# Side-chain substitutions in a nanobody directed at a PqqD family chaperone

The target was a PqqD family peptide modification chaperone from *Microbacterium esteraromaticum*, or possibly one domain of it: MRIADSVAWTDNGGRVVVLDLAEPASAPIALEASAASIWHEIAGRDDIRIDALLTSLASAFETTESEIRQDVETVVARLVESRLLVP

The starting binder was a nanobody of 118 residues: EVQLVESGGGLVQAGGSLRLSCAASGSTDNAFIMRWYRQAPGKQRELVASISLSGVTRYVDSVKGRFTISRDNAENTLYLQMNSLKPEDTAVYYCWDLYMGVNSYKYWGQGTQVTVSS

The two are predicted to dock like this:
Amino acid sequence: MRIADSVAWTDNGGRVVVLDLAEPASAPIALEASAASIWHEIAGRDDIRIDALLTSLASAFETTESEIRQDVETVVARLVESRLLVP
Amino acid sequence: EVQLVESGGGLVQAGGSLRLSCAASGSTDNAFIMRWYRQAPGKQRELVASISLSGVTRYVDSVKGRFTISRDNAENTLYLQMNSLKPEDTAVYYCWDLYMGVNSYKYWGQGTQVTVSS
């Protein structure tokens, strides 16, 4: 998965502000908390699989993949549904 | 800056119960992962229980079935219900929170003493 080519983003006040430039009617979206962390982990890679994302996040937060899988998958699914991520 | 304050520790007879609380102040967000650790005299600090934002729990084997971790996201508060307490549970109990965002932060509480007499 990777960030869609048409998406611009920047950090602002502890959030990630995201805009889909291919959608002329779209408003900016603020990603907070886990969504911001997950976004940054994906943005630091050219293309990342969900298992590699979970391994990286679990290592960074000194936790296990099983403890965080449900929360991470929920966020990723919402970002894909919003067309901000490409599977 | 987040501050964590534990409460509910004390002296209890073996077989008794205690409920620990940990209140977080200084953040508008919920912690992603919250944990209880404990440190007995002369031992290293050890994980007791962990809970994710969605409620996925994990326990060390020695407390399974006796301890229950829970969280109240509206009040940003962590709990540990401790039942069937044993002298081996005697320790200082610490809460630990992980906050995610553009940056991530980990916070420790000051600890609360739990003493279980035989």

Residues are numbered sequentially along each chain, without an antibody numbering scheme. Nothing was measured in the laboratory: all structures and effects were computed.

The site comprised a largely helical stretch of the target from Ala60 to Val72, bearing the acidic Glu62, Glu67 and Asp71, and a patch formed by residues 32 to 40 with Asp11, Gly14 and Arg15. Of the nanobody's binding loops, CDR2 faced Glu67 and Asp71, CDR3 reached from Phe61 across the patch, and CDR1 touched both regions. Each mutant was made from, and compared with, the best design so far, termed the working design.

(1) The first mutant carried tyrosine in place of Ile51 and leucine in place of Val56, both in CDR2. Ile51 had grazed target Glu67, while Val56 had rested against it. With these substitutions, binding was predicted to be far poorer. No reliable complex emerged, possibly because the larger side chains crowded the loop.

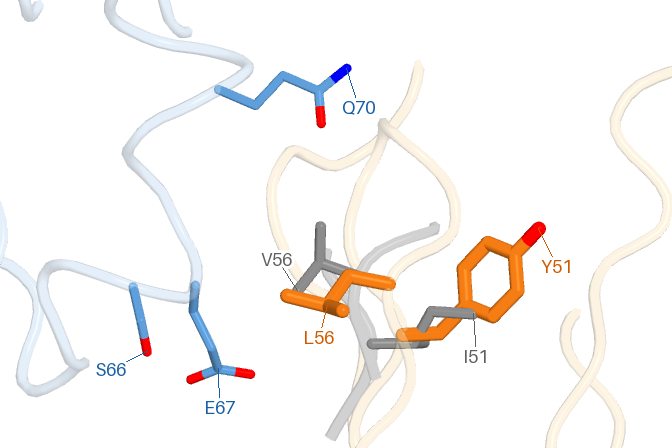
Leucine in place of Val56 and tyrosine in place of Ile51, with old side chains gray, new ones orange, and target Ser66, Glu67 and Gln70 blue. These views use one predicted model apiece and draw its polar contacts as dashes; some don't hold up in repeat predictions, and the text doesn't count them.

(2) Asparagine was next considered in place of both Ser52 and Leu53 in CDR2. Ser52 had lain against target Glu67 and hydrogen-bonded to Asp71, which Leu53 only brushed. Relative to the working design, predicted affinity was lowered. Asn52 bonded to the Glu67 backbone instead, and binder Ser54 lost its bonds to Asp71. These losses probably outweighed a new backbone bond between binder Val102 and target Gly14.

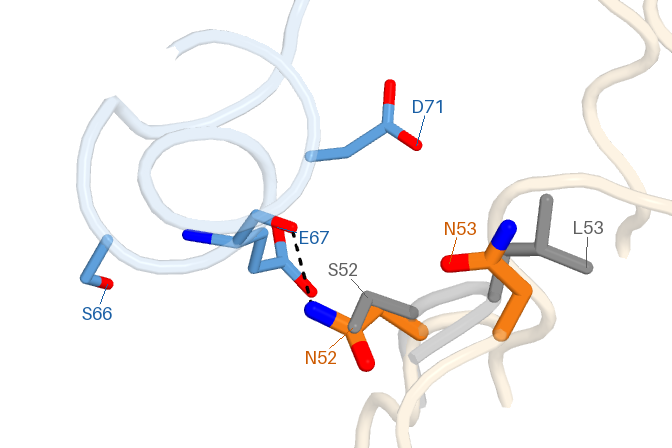
Asparagine in place of Ser52 and Leu53, beside target Ser66, Glu67 and Asp71.

(3) Leucine was put in place of Ser52 and threonine in place of Ser54; both serines had hydrogen-bonded to target Asp71. Following these substitutions, modelled binding was greatly reduced, and the nanobody's placement became uncertain. Leucine has no hydroxyl and threonine adds a methyl beside its own, so either may have disturbed the fit around the carboxylate.

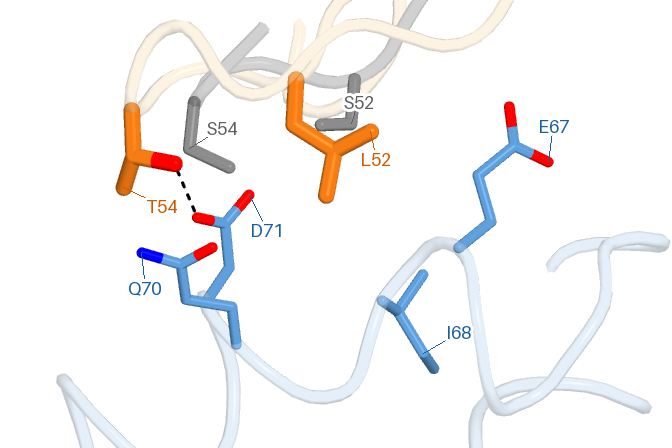
Threonine in place of Ser54 and leucine in place of Ser52, with target Glu67, Ile68, Gln70 and Asp71.

(4) This mutant had isoleucine in place of Phe32 in CDR1 and aspartate in place of Ser104 in CDR3. Phe32 had nestled against target Ser34, Ile68 and Asp71, and Ser104 against Phe61. According to the model, the pair likely diminished binding severely. No dependable structure resulted, but losing the ring's broad surface or setting a charge beside target Phe61 could have been responsible.

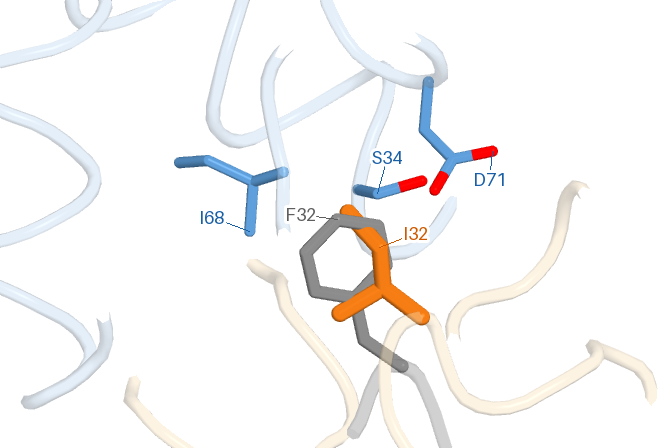
Isoleucine in place of Phe32, with target Ser34, Ile68 and Asp71.

(5) Threonine was introduced in place of Ile33 in CDR1, and arginine in place of Val102 in CDR3. Ile33 had contacted target Thr63, and Val102 had met Asp11, Gly14 and Arg15. The computed effect was to reduce binding sharply, leaving no trustworthy arrangement. Threonine offers less nonpolar surface, and a long cation may have fitted badly beside target Arg15.

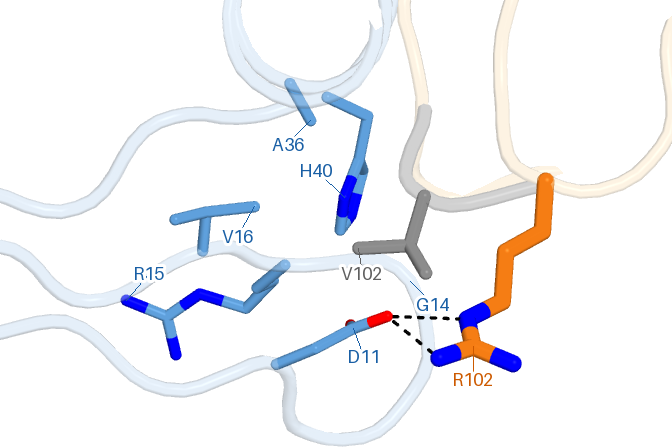
Arginine in place of Val102, with target Asp11, Gly14, Arg15 and His40.

(6) Arginine stood in place of both Ser52 and Ser54, the CDR2 partners of target Asp71. With both arginines present, binding was expected to be much poorer. The complex could not be modelled convincingly. Although the target is acidic here, opposite charge apparently could not replace small, closely fitted hydrogen-bond donors.

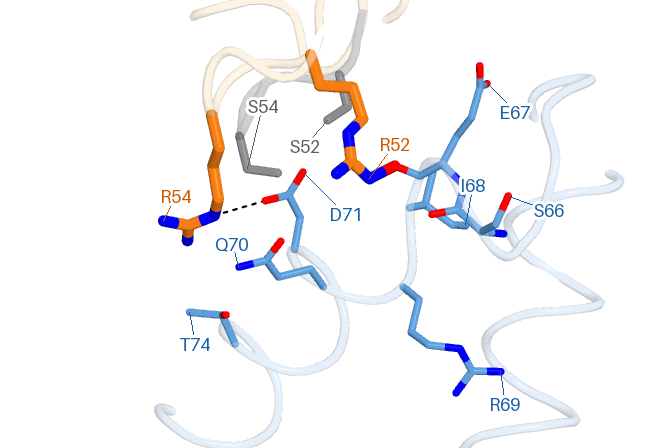
Arginine in place of Ser52 and Ser54, near target Glu67, Gln70, Asp71 and Thr74.

(7) Valine in place of Leu53 was considered with glutamate in place of Arg58, both in CDR2. Leu53 had scarcely reached target Asp71, whereas Arg58 had formed a salt bridge with Glu67. Predicted affinity was raised, and this mutant became the working design. Val53 remained peripheral, while Glu58 hydrogen-bonded to target Ser66 and lay along Ser66 and Glu67. Binder Ile33 moved from target Thr63 to Ile68, and binder Val56 gained target Gln70. This resettling may have outweighed the lost salt bridge, although neither substitution was tested alone.

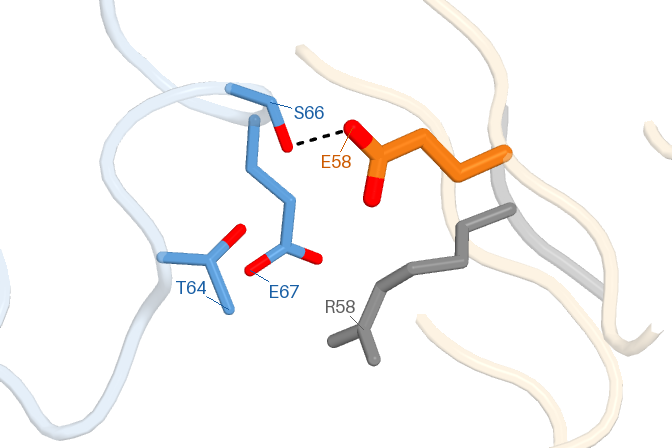
Glutamate in place of Arg58, with target Thr64, Ser66 and Glu67.

(8) Tyrosine was put in place of Arg35 in CDR1, and arginine in place of Lys106 in CDR3. Arg35 had bonded to the backbone of target Glu62 and paired with Glu67, while Lys106 had formed a salt bridge with Glu62. After these substitutions, computed binding fell steeply, and no clear binding mode remained. Since position 106 kept its charge, removing the cation at 35 seemed the likelier cause.

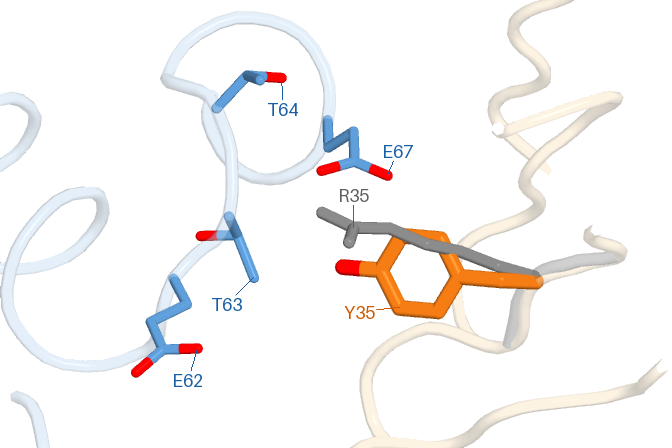
Tyrosine in place of Arg35, overlaid on the earlier design's pose, with target Glu62, Thr63, Thr64 and Glu67.

(9) This mutant had arginine in place of Ser50 in CDR2 and tryptophan in place of Leu98 in CDR3. Ser50 had hydrogen-bonded to target Glu67, and Leu98 had leaned on Phe61. The model indicated that binding was likely much diminished. The nanobody found no convincing position, perhaps because both replacements demanded considerably more room.

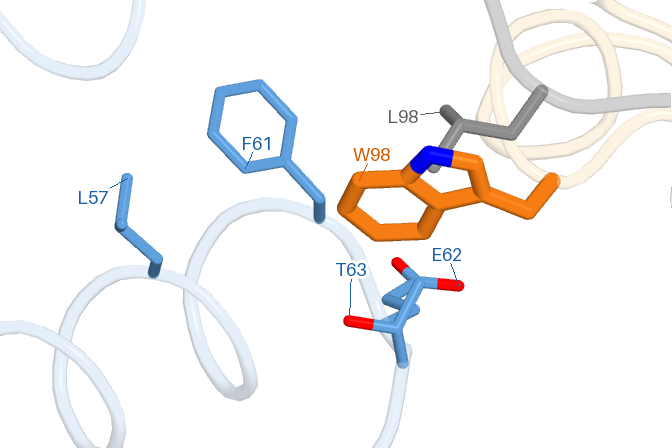
Tryptophan in place of Leu98, overlaid on the earlier design's pose, with target Leu57, Phe61, Glu62 and Thr63.

(10) CDR3 received valine in place of Leu98 and asparagine in place of Gly101. Leu98 had touched target Phe61, and the Gly101 backbone had hydrogen-bonded to Ala33 and Ser37. The predicted effect was to reduce binding greatly, with the geometry unresolved. Valine may have fallen short of Phe61, or a side chain at 101 may have blocked the close backbone approach.

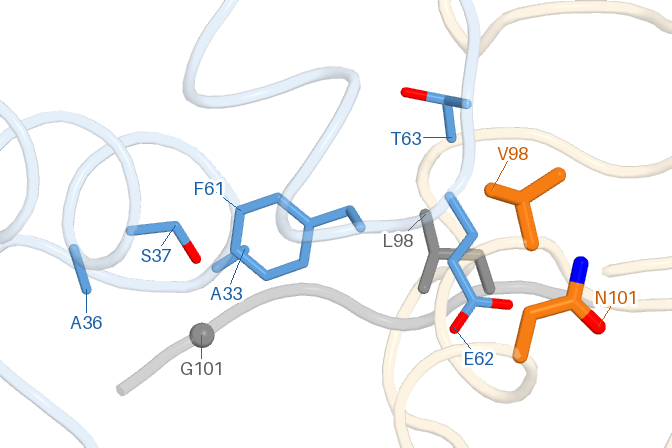
Asparagine in place of Gly101 and valine in place of Leu98, overlaid on the earlier design's pose, with target Ala33, Ser37 and Phe61.

(11) Asparagine in place of Ser52 was paired with leucine in place of Gly101. The serine had bonded to target Asp71, and the glycine to Ala33 and Ser37. With these changes, binding was predicted to be far poorer, and no credible complex formed. Asn52 had accompanied a milder loss in mutant 2, which suggested, despite the different background, that Leu101 added to the damage.

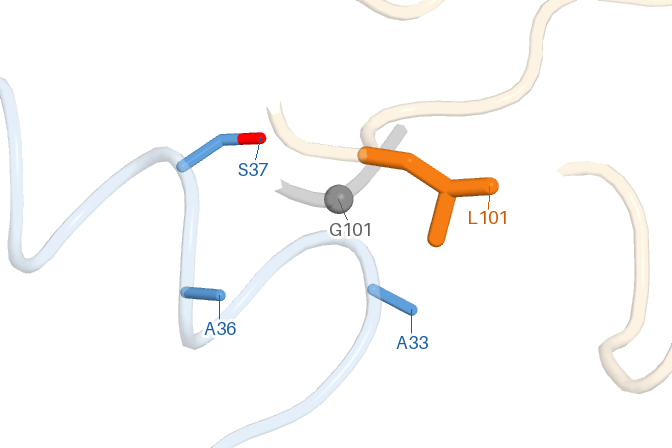
Leucine in place of Gly101, with target Ala33, Ala36 and Ser37.

(12) Next considered were proline in place of Asn30 in CDR1 and leucine in place of Met100 in CDR3. Asn30 had made no persistent contact, whereas Met100 had sat against target Ser34, Ser37 and Phe61. Modelled affinity was raised, and both substitutions were carried forward. Leu100 kept those contacts and added target Ala33. Binder Gly101 and Val102 gained backbone bonds to target Ser37 and Gly14 respectively, although binder Ser104 left Phe61. Leucine may have seated CDR3 more snugly, while Pro30, still without lasting contact, may have stiffened CDR1.

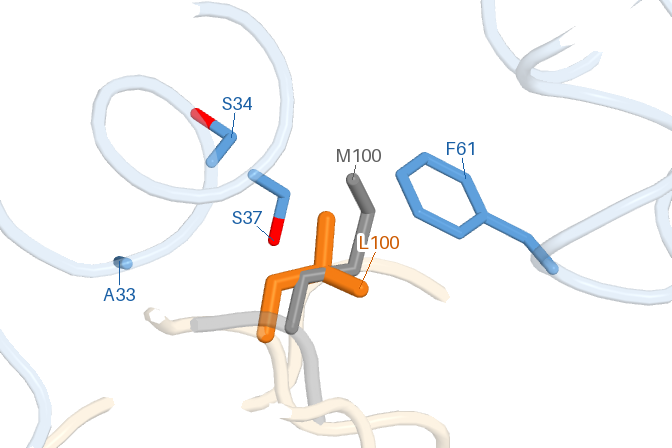
Leucine in place of Met100, with target Ala33, Ser34, Ser37 and Phe61.

(13) CDR1 received leucine in place of Ile33 and arginine in place of Met34. Ile33 had adjoined target Glu67 and Ile68, while Met34 had no regular target partner. Following these substitutions, predicted binding was enhanced, and the mutant became the working design. Leu33 lay against target Thr63 and Glu67, and Arg34 made no sustained contact. This small exchange of neighbours did not clearly explain the gain.

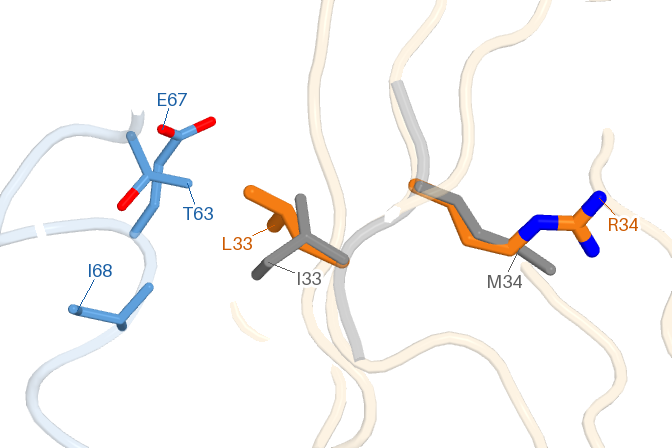
Leucine in place of Ile33 and arginine in place of Met34, with target Thr63, Glu67 and Ile68.

(14) This mutant carried isoleucine in place of Phe32 and asparagine in place of Arg35. The ring had contacted target Ser34, Ile68 and Asp71, and the arginine had paired with Glu67. By the model's account, binding was likely diminished severely. No reliable interface remained. As in mutants 4 and 8, loss of either the ring or the charge was a plausible cause.

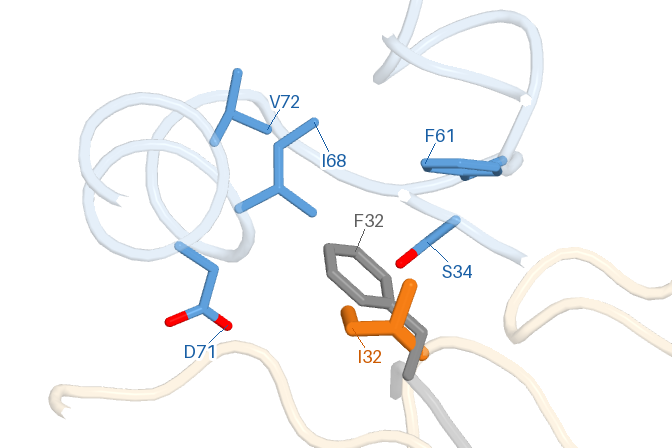
Isoleucine in place of Phe32, with target Ser34, Phe61, Ile68, Asp71 and Val72.

(15) Histidine was introduced in place of Leu33, which had touched target Thr63 and Glu67, and methionine in place of Leu98, which had touched target Phe61. The computed effect was a large reduction in binding, with no well-defined complex. A polar ring or a more flexible chain may have fitted these surfaces less well than leucine.

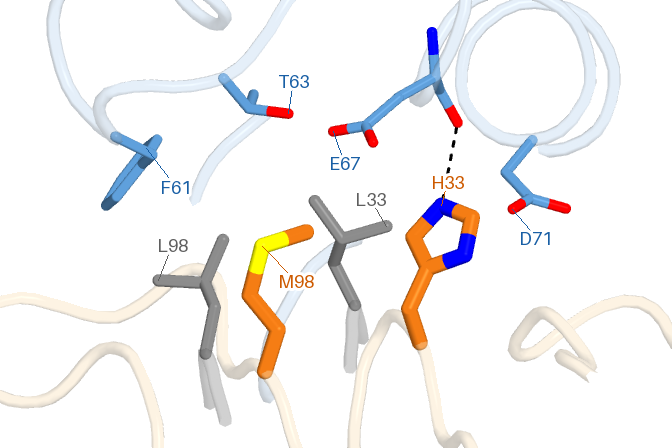
Histidine in place of Leu33 and methionine in place of Leu98, with target Phe61, Thr63, Glu67 and Asp71.

(16) Leucine stood in place of Phe32 and glutamine in place of Gly101. Phe32 had abutted target Ser34, Ile68 and Asp71, and Gly101 had bonded to the backbones of Ala33 and Ser37. With this pair, binding was expected to be much poorer. The orientation became uncertain, consistent with a need for the ring, the glycine or both.

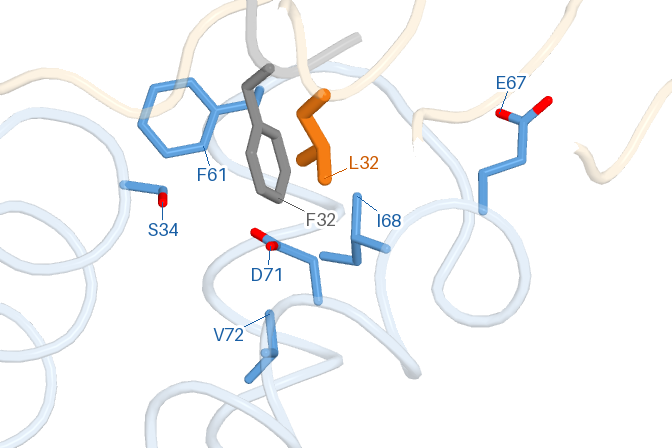
Leucine in place of Phe32, with target Ser34, Phe61, Ile68 and Asp71.

(17) Arginine in place of Ser50 was considered with alanine in place of Val102. Ser50 had bonded to target Glu67, while Val102 had lain against Asp11, Gly14, Arg15 and His40, with a backbone bond to Gly14. Relative to the working design, predicted affinity was greatly lowered, and no dependable placement was found. Arg50, shared with mutant 9, may have crowded the interface, and alanine may have left valine's space underfilled.

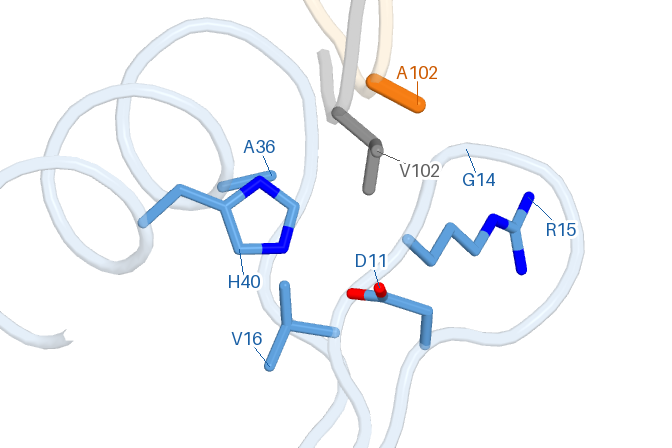
Alanine in place of Val102, with target Asp11, Gly14, Arg15 and His40.

The best design overall was mutant 13, which had accumulated Pro30, Leu33, Arg34, Val53, Glu58 and Leu100. Its interface was modelled with confidence, and it was predicted to bind far better than the starting nanobody.

Its sequence was: EVQLVESGGGLVQAGGSLRLSCAASGSTDPAFLRRWYRQAPGKQRELVASISVSGVTEYVDSVKGRFTISRDNAENTLYLQMNSLKPEDTAVYYCWDLYLGVNSYKYWGQGTQVTVSS

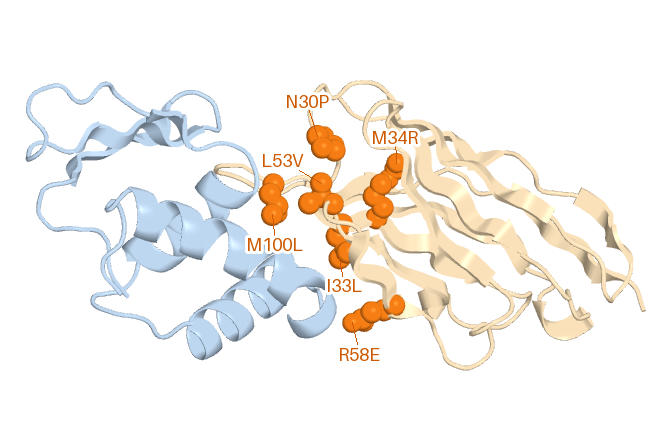
The whole final complex, with the target pale blue, the binder pale orange, and side chains that differ from the start shown as orange spheres.

Because substitutions always came in pairs, the needs of single positions remained inferences. Against the target's acidic stretch, the predictions favored small hydroxyl side chains, with binder Ser50 at Glu67 and binder Ser52 and Ser54 at Asp71. They also favored binder Arg35 paired with target Glu67, while position 58 accepted a glutamate bonded to target Ser66. Nonpolar contact was best supplied by binder Phe32 against target Ile68, Leu33 against Thr63, and Leu98 and Leu100 against Phe61. In CDR3, glycine at 101 and a compact valine at 102 suited close backbone bonding to the target. The predictions disfavored enlarging the CDR2 serines, even to complement the target's charge, as well as adding a side chain at 101 or replacing Phe32, Arg35, Leu98 or Val102.